Engineer: The target is the nucleoplasmin-like domain-containing protein from Tritrichomonas foetus.
Target sequence: MESEIWGIKILHGSQSKVPIQDNVYTQLTNVCLGEISGQEPTFVKATIETIQIEKLNESTGEAPVEKSSMILGVLTPNKVEQIQINQQYSPLNTVSIEASGPNDVYVSGNYIDISDDDEEEEEEEECAEESMDEQQLTKRLMAVVSKNSEEGDE
Starting binder, the first incumbent: SERREERREELEELRRQIIKLFEEYIEKQKLIRKLKRFLERYRERMEKGDDDDKDEIKYGLAKFYIKKLRRQIRKLRRKLEKLLDIYEKIEKQQ

Structure prediction before any mutation:
Amino acid sequence: MESEIWGIKILHGSQSKVPIQDNVYTQLTNVCLGEISGQEPTFVKATIETIQIEKLNESTGEAPVEKSSMILGVLTPNKVEQIQINQQYSPLNTVSIEASGPNDVYVSGNYIDISDDDEEEEEEEECAEESMDEQQLTKRLMAVVSKNSEEGDE
Amino acid sequence: SERREERREELEELRRQIIKLFEEYIEKQKLIRKLKRFLERYRERMEKGDDDDKDEIKYGLAKFYIKKLRRQIRKLRRKLEKLLDIYEKIEKQQ
Repeated sequence: MESEIWGIKILHGSQSKVPIQDNVYTQLTNVCLGEISGQEPTFVKATIETIQIEKLNESTGEAPVEKSSMILGVLTPNKVEQIQINQQYSPLNTVSIEASGPNDVYVSGNYIDISDDDEEEEEEEECAEESMDEQQLTKRLMAVVSKNSEEGDE
Repeated sequence: SERREERREELEELRRQIIKLFEEYIEKQKLIRKLKRFLERYRERMEKGDDDDKDEIKYGLAKFYIKKLRRQIRKLRRKLEKLLDIYEKIEKQQ
């Protein structure tokens, strides 16, 4: 897995988009104060849009979008000047981060390559041995599922 | 006996976990098939020169999501195999 570090500066009283890229996860790991212009807290808020791809209409290619928001943290000079976070987004997301308060904010993280595991995926689907293993797994699972009904009722 | 009852309770708990994971596994497989059908239709339209920028974006998202689902399925499969091994071992002790 290769990871690339990314970072953005969010000017106080403004917002910036997380630089989400195709074919990778975008992980947010740190939020910290930039240049200190005031002593009041700066609130760091994310607004997240998610394409609900599981609800894709096969005919039209349309999918609904879900919107949500969250506070990533509150940064205060000389008290809490950085916060470690663990947020992970995908190409299905559009994420905007807002800094509300007197101070600029830096947000940083990593890209996590979902990489080509095409070989693994194709081996699972195309390998005859794995096809047999899949049938065996299904048989074992169905045996477990049905046993409670067999003990069933008196 | 109490030992026999404890094994029965343990089997029931394992069974519930196995069923939950199996349901997740089946749902993800269904979603992969749905996304693959969308990808197939898009490729057919592209060969006819009937492409839309919105469709191209959705094509890329579907390919990404299929890769994500395949990784999740591999993890679920490993968990299911492990739980099945434990379940079957305890069941044989009865």

Analyst: What each sequence change does is inferred from how a structure prediction model rates the interface; nothing here is measured.

Engineer: Compared with the incumbent, does the K68E/L76I mutant improve predicted binding? Both positions are in helix 2.

Analyst: Yes, predicted binding improves, and both changes carry forward. K68 only grazes the target's Y25, while E68 hydrogen-bonds to it. Position 76 has no steady target contact before or after. The new polar contact may help, but the two changes aren't separated.

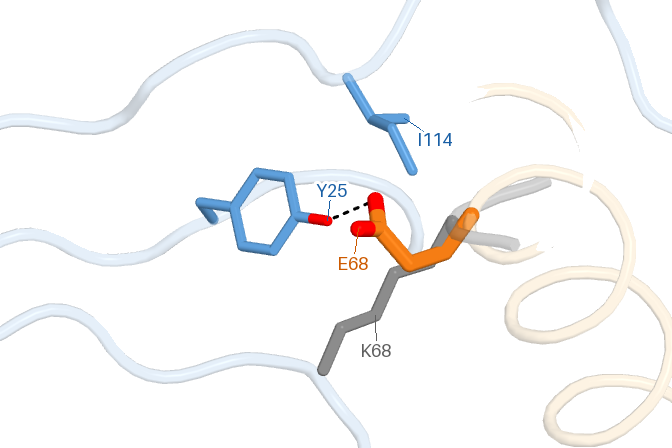
Close-up of K68E beside target residues Y25 and I114, with the old side chain gray, the new one orange and the target blue. Each close-up shows one of several predicted models, with close polar atoms joined by dashes; the text goes by what most predictions agree on, which may be fewer bonds.

Engineer: Does E12R/K58N/A62S/R70Q give the binder better predicted affinity than the incumbent has? E12 is in helix 1, the others in helix 2.

Analyst: Yes, better predicted affinity, and this mutant becomes the incumbent. N58 keeps K58's hydrogen bond to the backbone of target G61 with a shorter, uncharged side chain. R12 lightly touches target G152 and D153, S62 lightly touches I53, and position 70 stays free of the target. The gain can't be pinned on any one change.

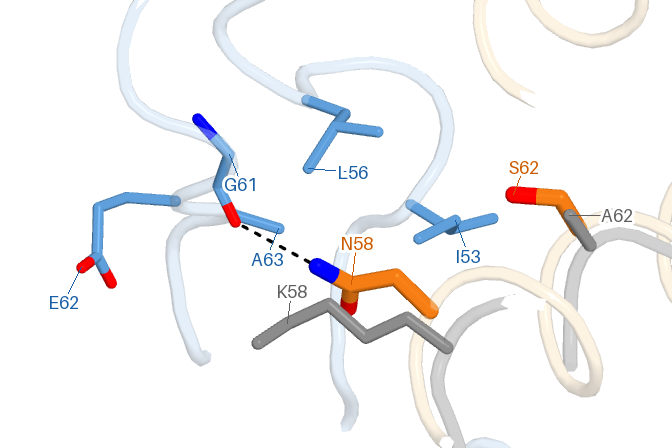
Close-up of K58N and A62S near target residues I53, L56, G61, E62 and A63.

Engineer: Up, down or flat: predicted binding after Y42F/F64M/R77I/Y87I? Y42 is in helix 1, the rest in helix 2.

Analyst: Down, by a large predicted margin, so the incumbent stays. In the incumbent, F64 packs against target N23, Y25, S90, P91 and I114, R77 pairs with E134 and packs on L137, Y42 packs on L56, and Y87 on V144. The mutant has no reliably predicted pose, so its new contacts can't be read. Losing the charge of R77 and the aromatic ring of F64 are plausible causes, but they come bundled.

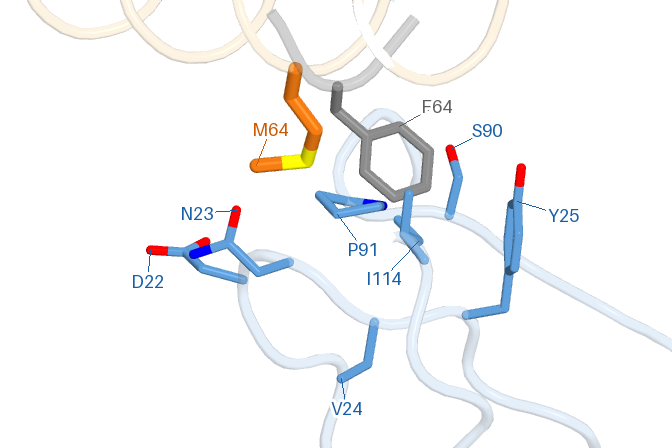
Close-up of F64M near target residues D22, N23, V24, Y25, S90, P91 and I114.

Engineer: Say we engineer D55Q into helix 2. Gain, loss or no real change in predicted binding?

Analyst: No real change is predicted, and the change isn't kept. D55 has no steady target contact. Q55 packs on target T60 and hydrogen-bonds to its backbone, but the binder's R41 loses its hydrogen bond to the backbone of E58. Those shifts may offset each other.

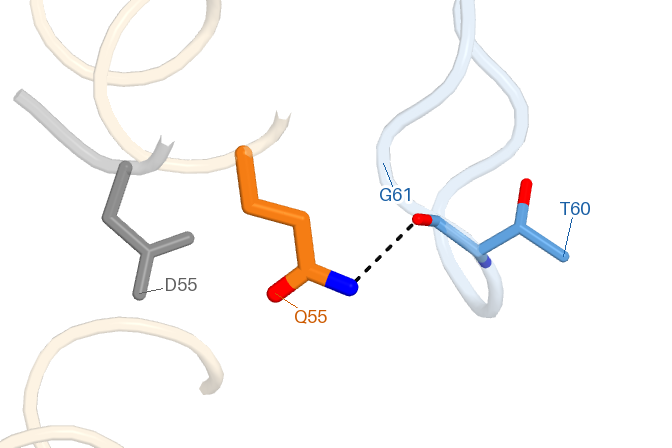
Close-up of D55Q near target residues T60 and G61.

Engineer: What happens to predicted binding when the binder carries R74K/R78K/L84M, all in helix 2?

Analyst: It probably deteriorates, so the incumbent stays. M84 still packs on target R140 and L141, as L84 does. K74 and K78 keep their positive charge and only brush E121. Elsewhere, I19 no longer packs on N148. The contacts give no clear reason for the decline.

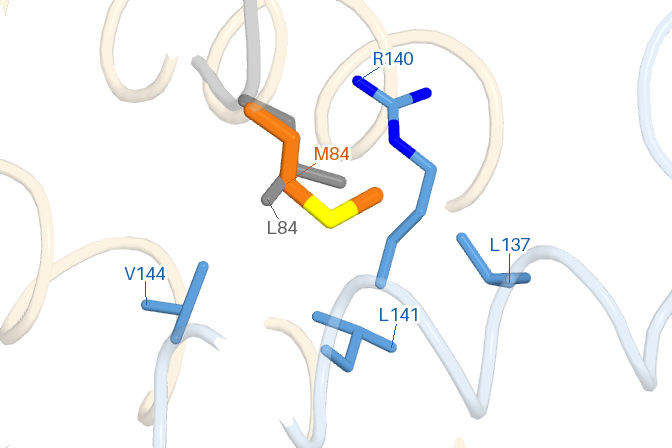
Close-up of L84M near target residues L137, R140, L141 and V144.

Engineer: Is predicted binding improved in the F38Y/R41V/F64L mutant? F38 and R41 are in helix 1, F64 in helix 2.

Analyst: No, it declines sharply in the prediction, and the incumbent stays. F38 packs on target L56 and E58, and R41 hydrogen-bonds to the backbone of E58. V41 can offer neither that bond nor a positive charge, and L64 has no aromatic ring. Any of these could matter, but again no reliable pose is predicted, so the new contacts are unknown.

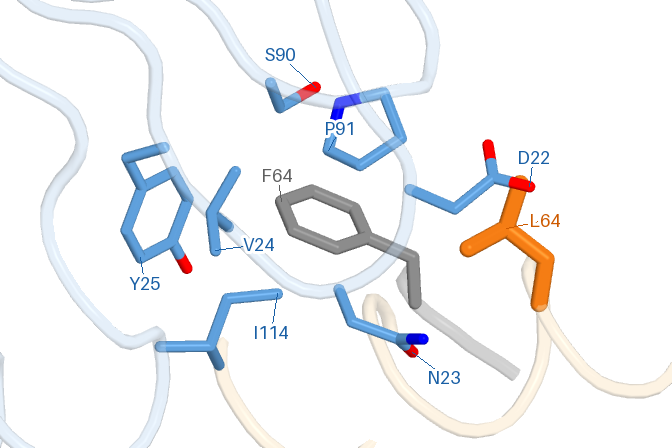
Close-up of F64L near target residues D22, N23, V24, Y25, S90, P91 and I114.

Engineer: Does R12H/Y42E/S62H/L80K give better predicted affinity than the incumbent has? The first two are in helix 1, the others in helix 2.

Analyst: No, poorer predicted affinity, and none of the four is kept. L80 packs on target L141; K80 instead pairs with E134 and packs on L137. H62 gains contact with G61, while E42 loses Y42's packing on L56 and H12 merely grazes N148. The whole pose shifts, and I18 leaves V144. New polar contacts may not repay the lost greasy ones.

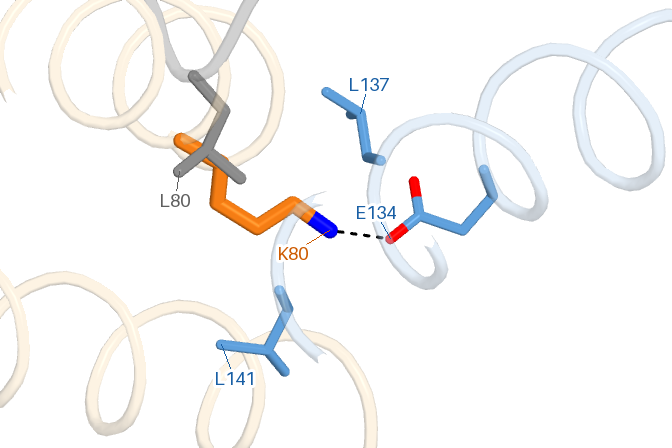
Close-up of L80K near target residues E134, L137 and L141.

Engineer: Up, down or flat: predicted binding after R15Q/I19F/Y25A, all in helix 1?

Analyst: Down, so the incumbent stays. Q15 hydrogen-bonds to target N148 but no longer packs on K147. F19 keeps V145 and loses N148. A25 can't make the hydrogen bond that the binder's Y25 forms with E134. That lost polar contact may contribute, though the three changes aren't tested apart.

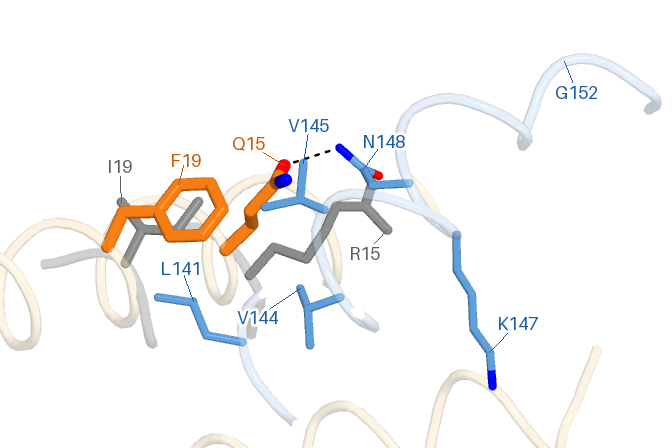
Close-up of R15Q and I19F near target residues L141, V144, V145, K147, N148 and G152.

Engineer: Say we engineer in F22L/K54E/K67R. Gain, loss or no real change in predicted binding? F22 is in helix 1, the others in helix 2.

Analyst: Loss, in the prediction, and the incumbent stays. K54 forms a salt bridge with the target's E62; E54 puts a negative charge beside it, which should repel. L22 also has only light contact with L141 and V145, where F22 packs firmly. R67 keeps the positive charge and grazes N23 and S115. The charge clash is a likely contributor, not an isolated cause.

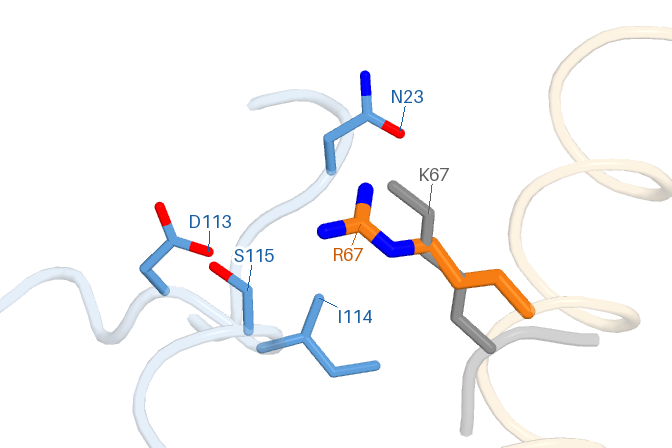
Close-up of K67R near target residues N23, D113, I114 and S115.

Engineer: What happens to predicted binding with S62R alone, in helix 2?

Analyst: It probably deteriorates, and by a lot, so S62 stays. R62 gains a hydrogen bond to the backbone of target G61, yet the binder's L61 loses its packing on I51 and R77 its salt bridge with E134. The larger, charged side chain may disturb its surroundings, but the contacts don't fully explain so big a drop.

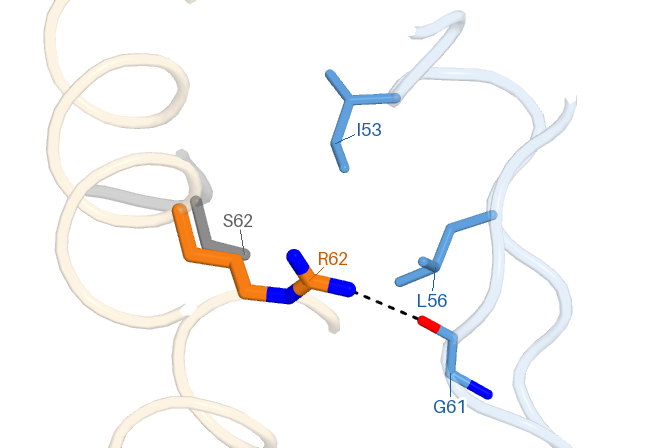
Close-up of S62R near target residues I53, L56 and G61.

Engineer: Is predicted binding improved by K54Q/L61T, both in helix 2?

Analyst: No, it declines in the prediction, and the incumbent stays. Q54 is uncharged and loses the salt bridge with target E62. T61, smaller and less greasy, still packs on P91 and L92 but drops I51 and I53. Both losses fit the decline, and their shares can't be separated.

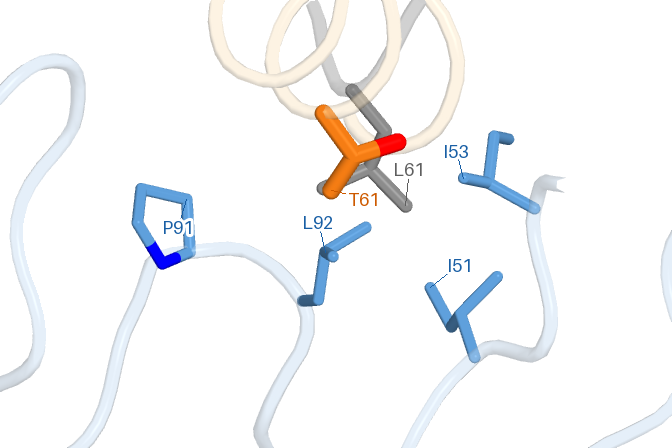
Close-up of L61T near target residues I51, I53, P91 and L92.

Engineer: Does F38L/Y42I/Y65F/R78M give better predicted affinity than the incumbent has? F38 and Y42 are in helix 1, the others in helix 2.

Analyst: No, about equal predicted affinity, so the incumbent stays. L38 still packs on target L56 and E58, and F65 on I53 and L92, so greasy contact survives at both positions. I42 loses L56, and position 78 has no steady contact either way. R41 and R45 gain salt bridges with E58, while R77 loses its own with E134.

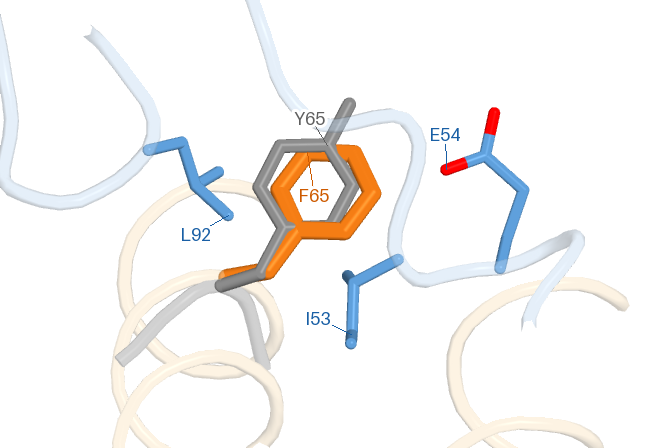
Close-up of Y65F near target residues I53, E54 and L92.

Engineer: Up, down or flat: predicted binding after Q17L/K36Q/Y65R? The first two are in helix 1, Y65 in helix 2.

Analyst: Up, and all three changes carry forward. R65 still packs on target I53 and L92 and adds a salt bridge with E54. Positions 17 and 36 have no steady target contact before or after. The added charge pairing is the likeliest reason, though Y65R isn't tested alone.

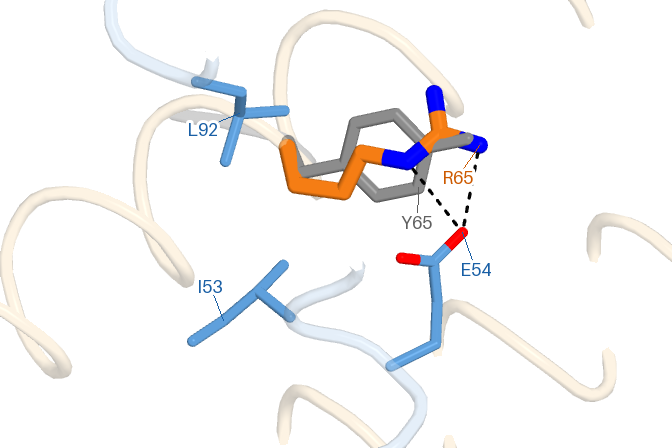
Close-up of Y65R near target residues I53, E54 and L92.

Engineer: Say we engineer E81I into helix 2 of that new incumbent. Gain, loss or no real change in predicted binding?

Analyst: Gain, in the prediction, and I81 is kept. Both E81 and I81 only skim target L137 and R140, and R71 even loses its salt bridge with D117. The change stands alone, so the predicted gain belongs to it, but the contacts don't show why.

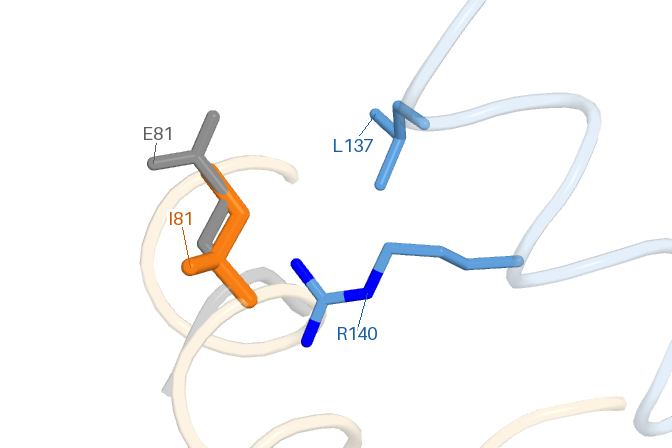
Close-up of E81I near target residues L137 and R140.

Engineer: What happens to predicted binding with L35I/L80F/D85Q/E88Q? L35 is in helix 1, the others in helix 2.

Analyst: It probably deteriorates, by a large margin, so the incumbent stays. D85 and E88 both form salt bridges with target R140. Q85 only grazes E130, and Q88 keeps just a hydrogen bond to R140. I35 loses I53, while F80 keeps L141 and adds L137. Losing two negative charges beside R140 is a plausible main cause, not a proven one.

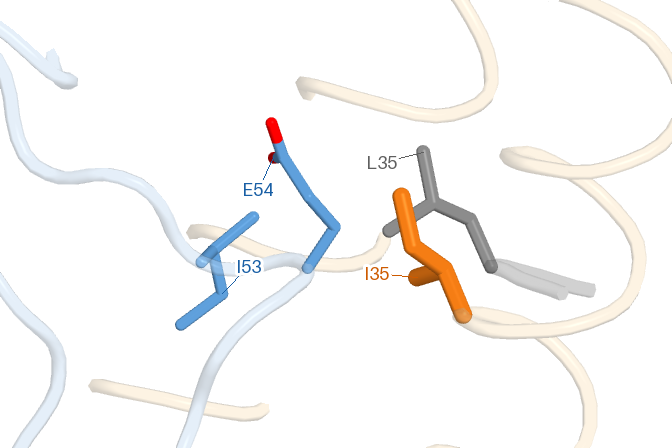
Close-up of L35I near target residues I53 and E54.

Engineer: Which design finishes as the overall best?

Analyst: The E81I mutant, which also carries every change kept before it. It is predicted to bind far better than the starting design.
Final binder: SERREERREELRELRRLIIKLFEEYIEKQKLIRKLQRFLERYRERMEKGDDDDKDEINYGLSKFRIKELQRQIRKIRRKLIKLLDIYEKIEKQQ

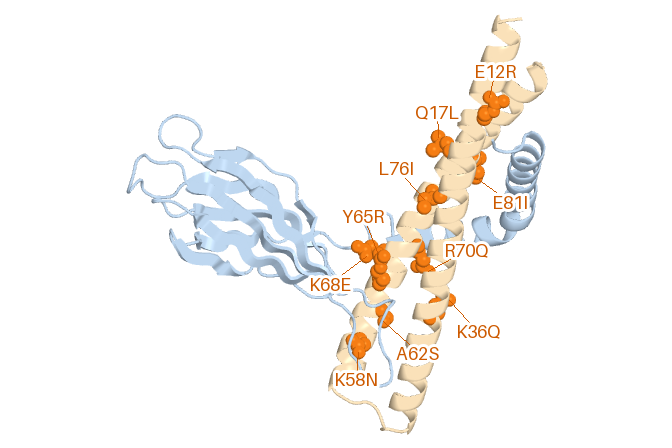
The whole final complex, with the target pale blue, the binder pale orange and the side chains that differ from the start as orange spheres.

Engineer: So what does this target want from a binder?

Analyst: The predictions favor greasy side chains backed by well-placed charges. In helix 2, F64 fills a site lined by target Y25, P91 and I114, and both mutants that replace it fare far worse, though always with other changes. L61 suits I51, I53, P91 and L92. In helix 1, F22 covers L141, M142 and V145, while position 38 seems to accept phenylalanine or leucine.

The target's acidic patches call for positive side chains: K54 for E62, R41 for E58, R77 for E134 and, probably, R65 for E54. Target R140 wants the opposite, supplied by D85 and E88.

Avoid a negative charge at 54 and arginine at 62, where serine is the better predicted choice; only the arginine result comes from a single change. Isoleucine at 81 is favored on its own evidence. And a new hydrogen bond isn't enough: D55Q and S62R each gain one without any predicted improvement.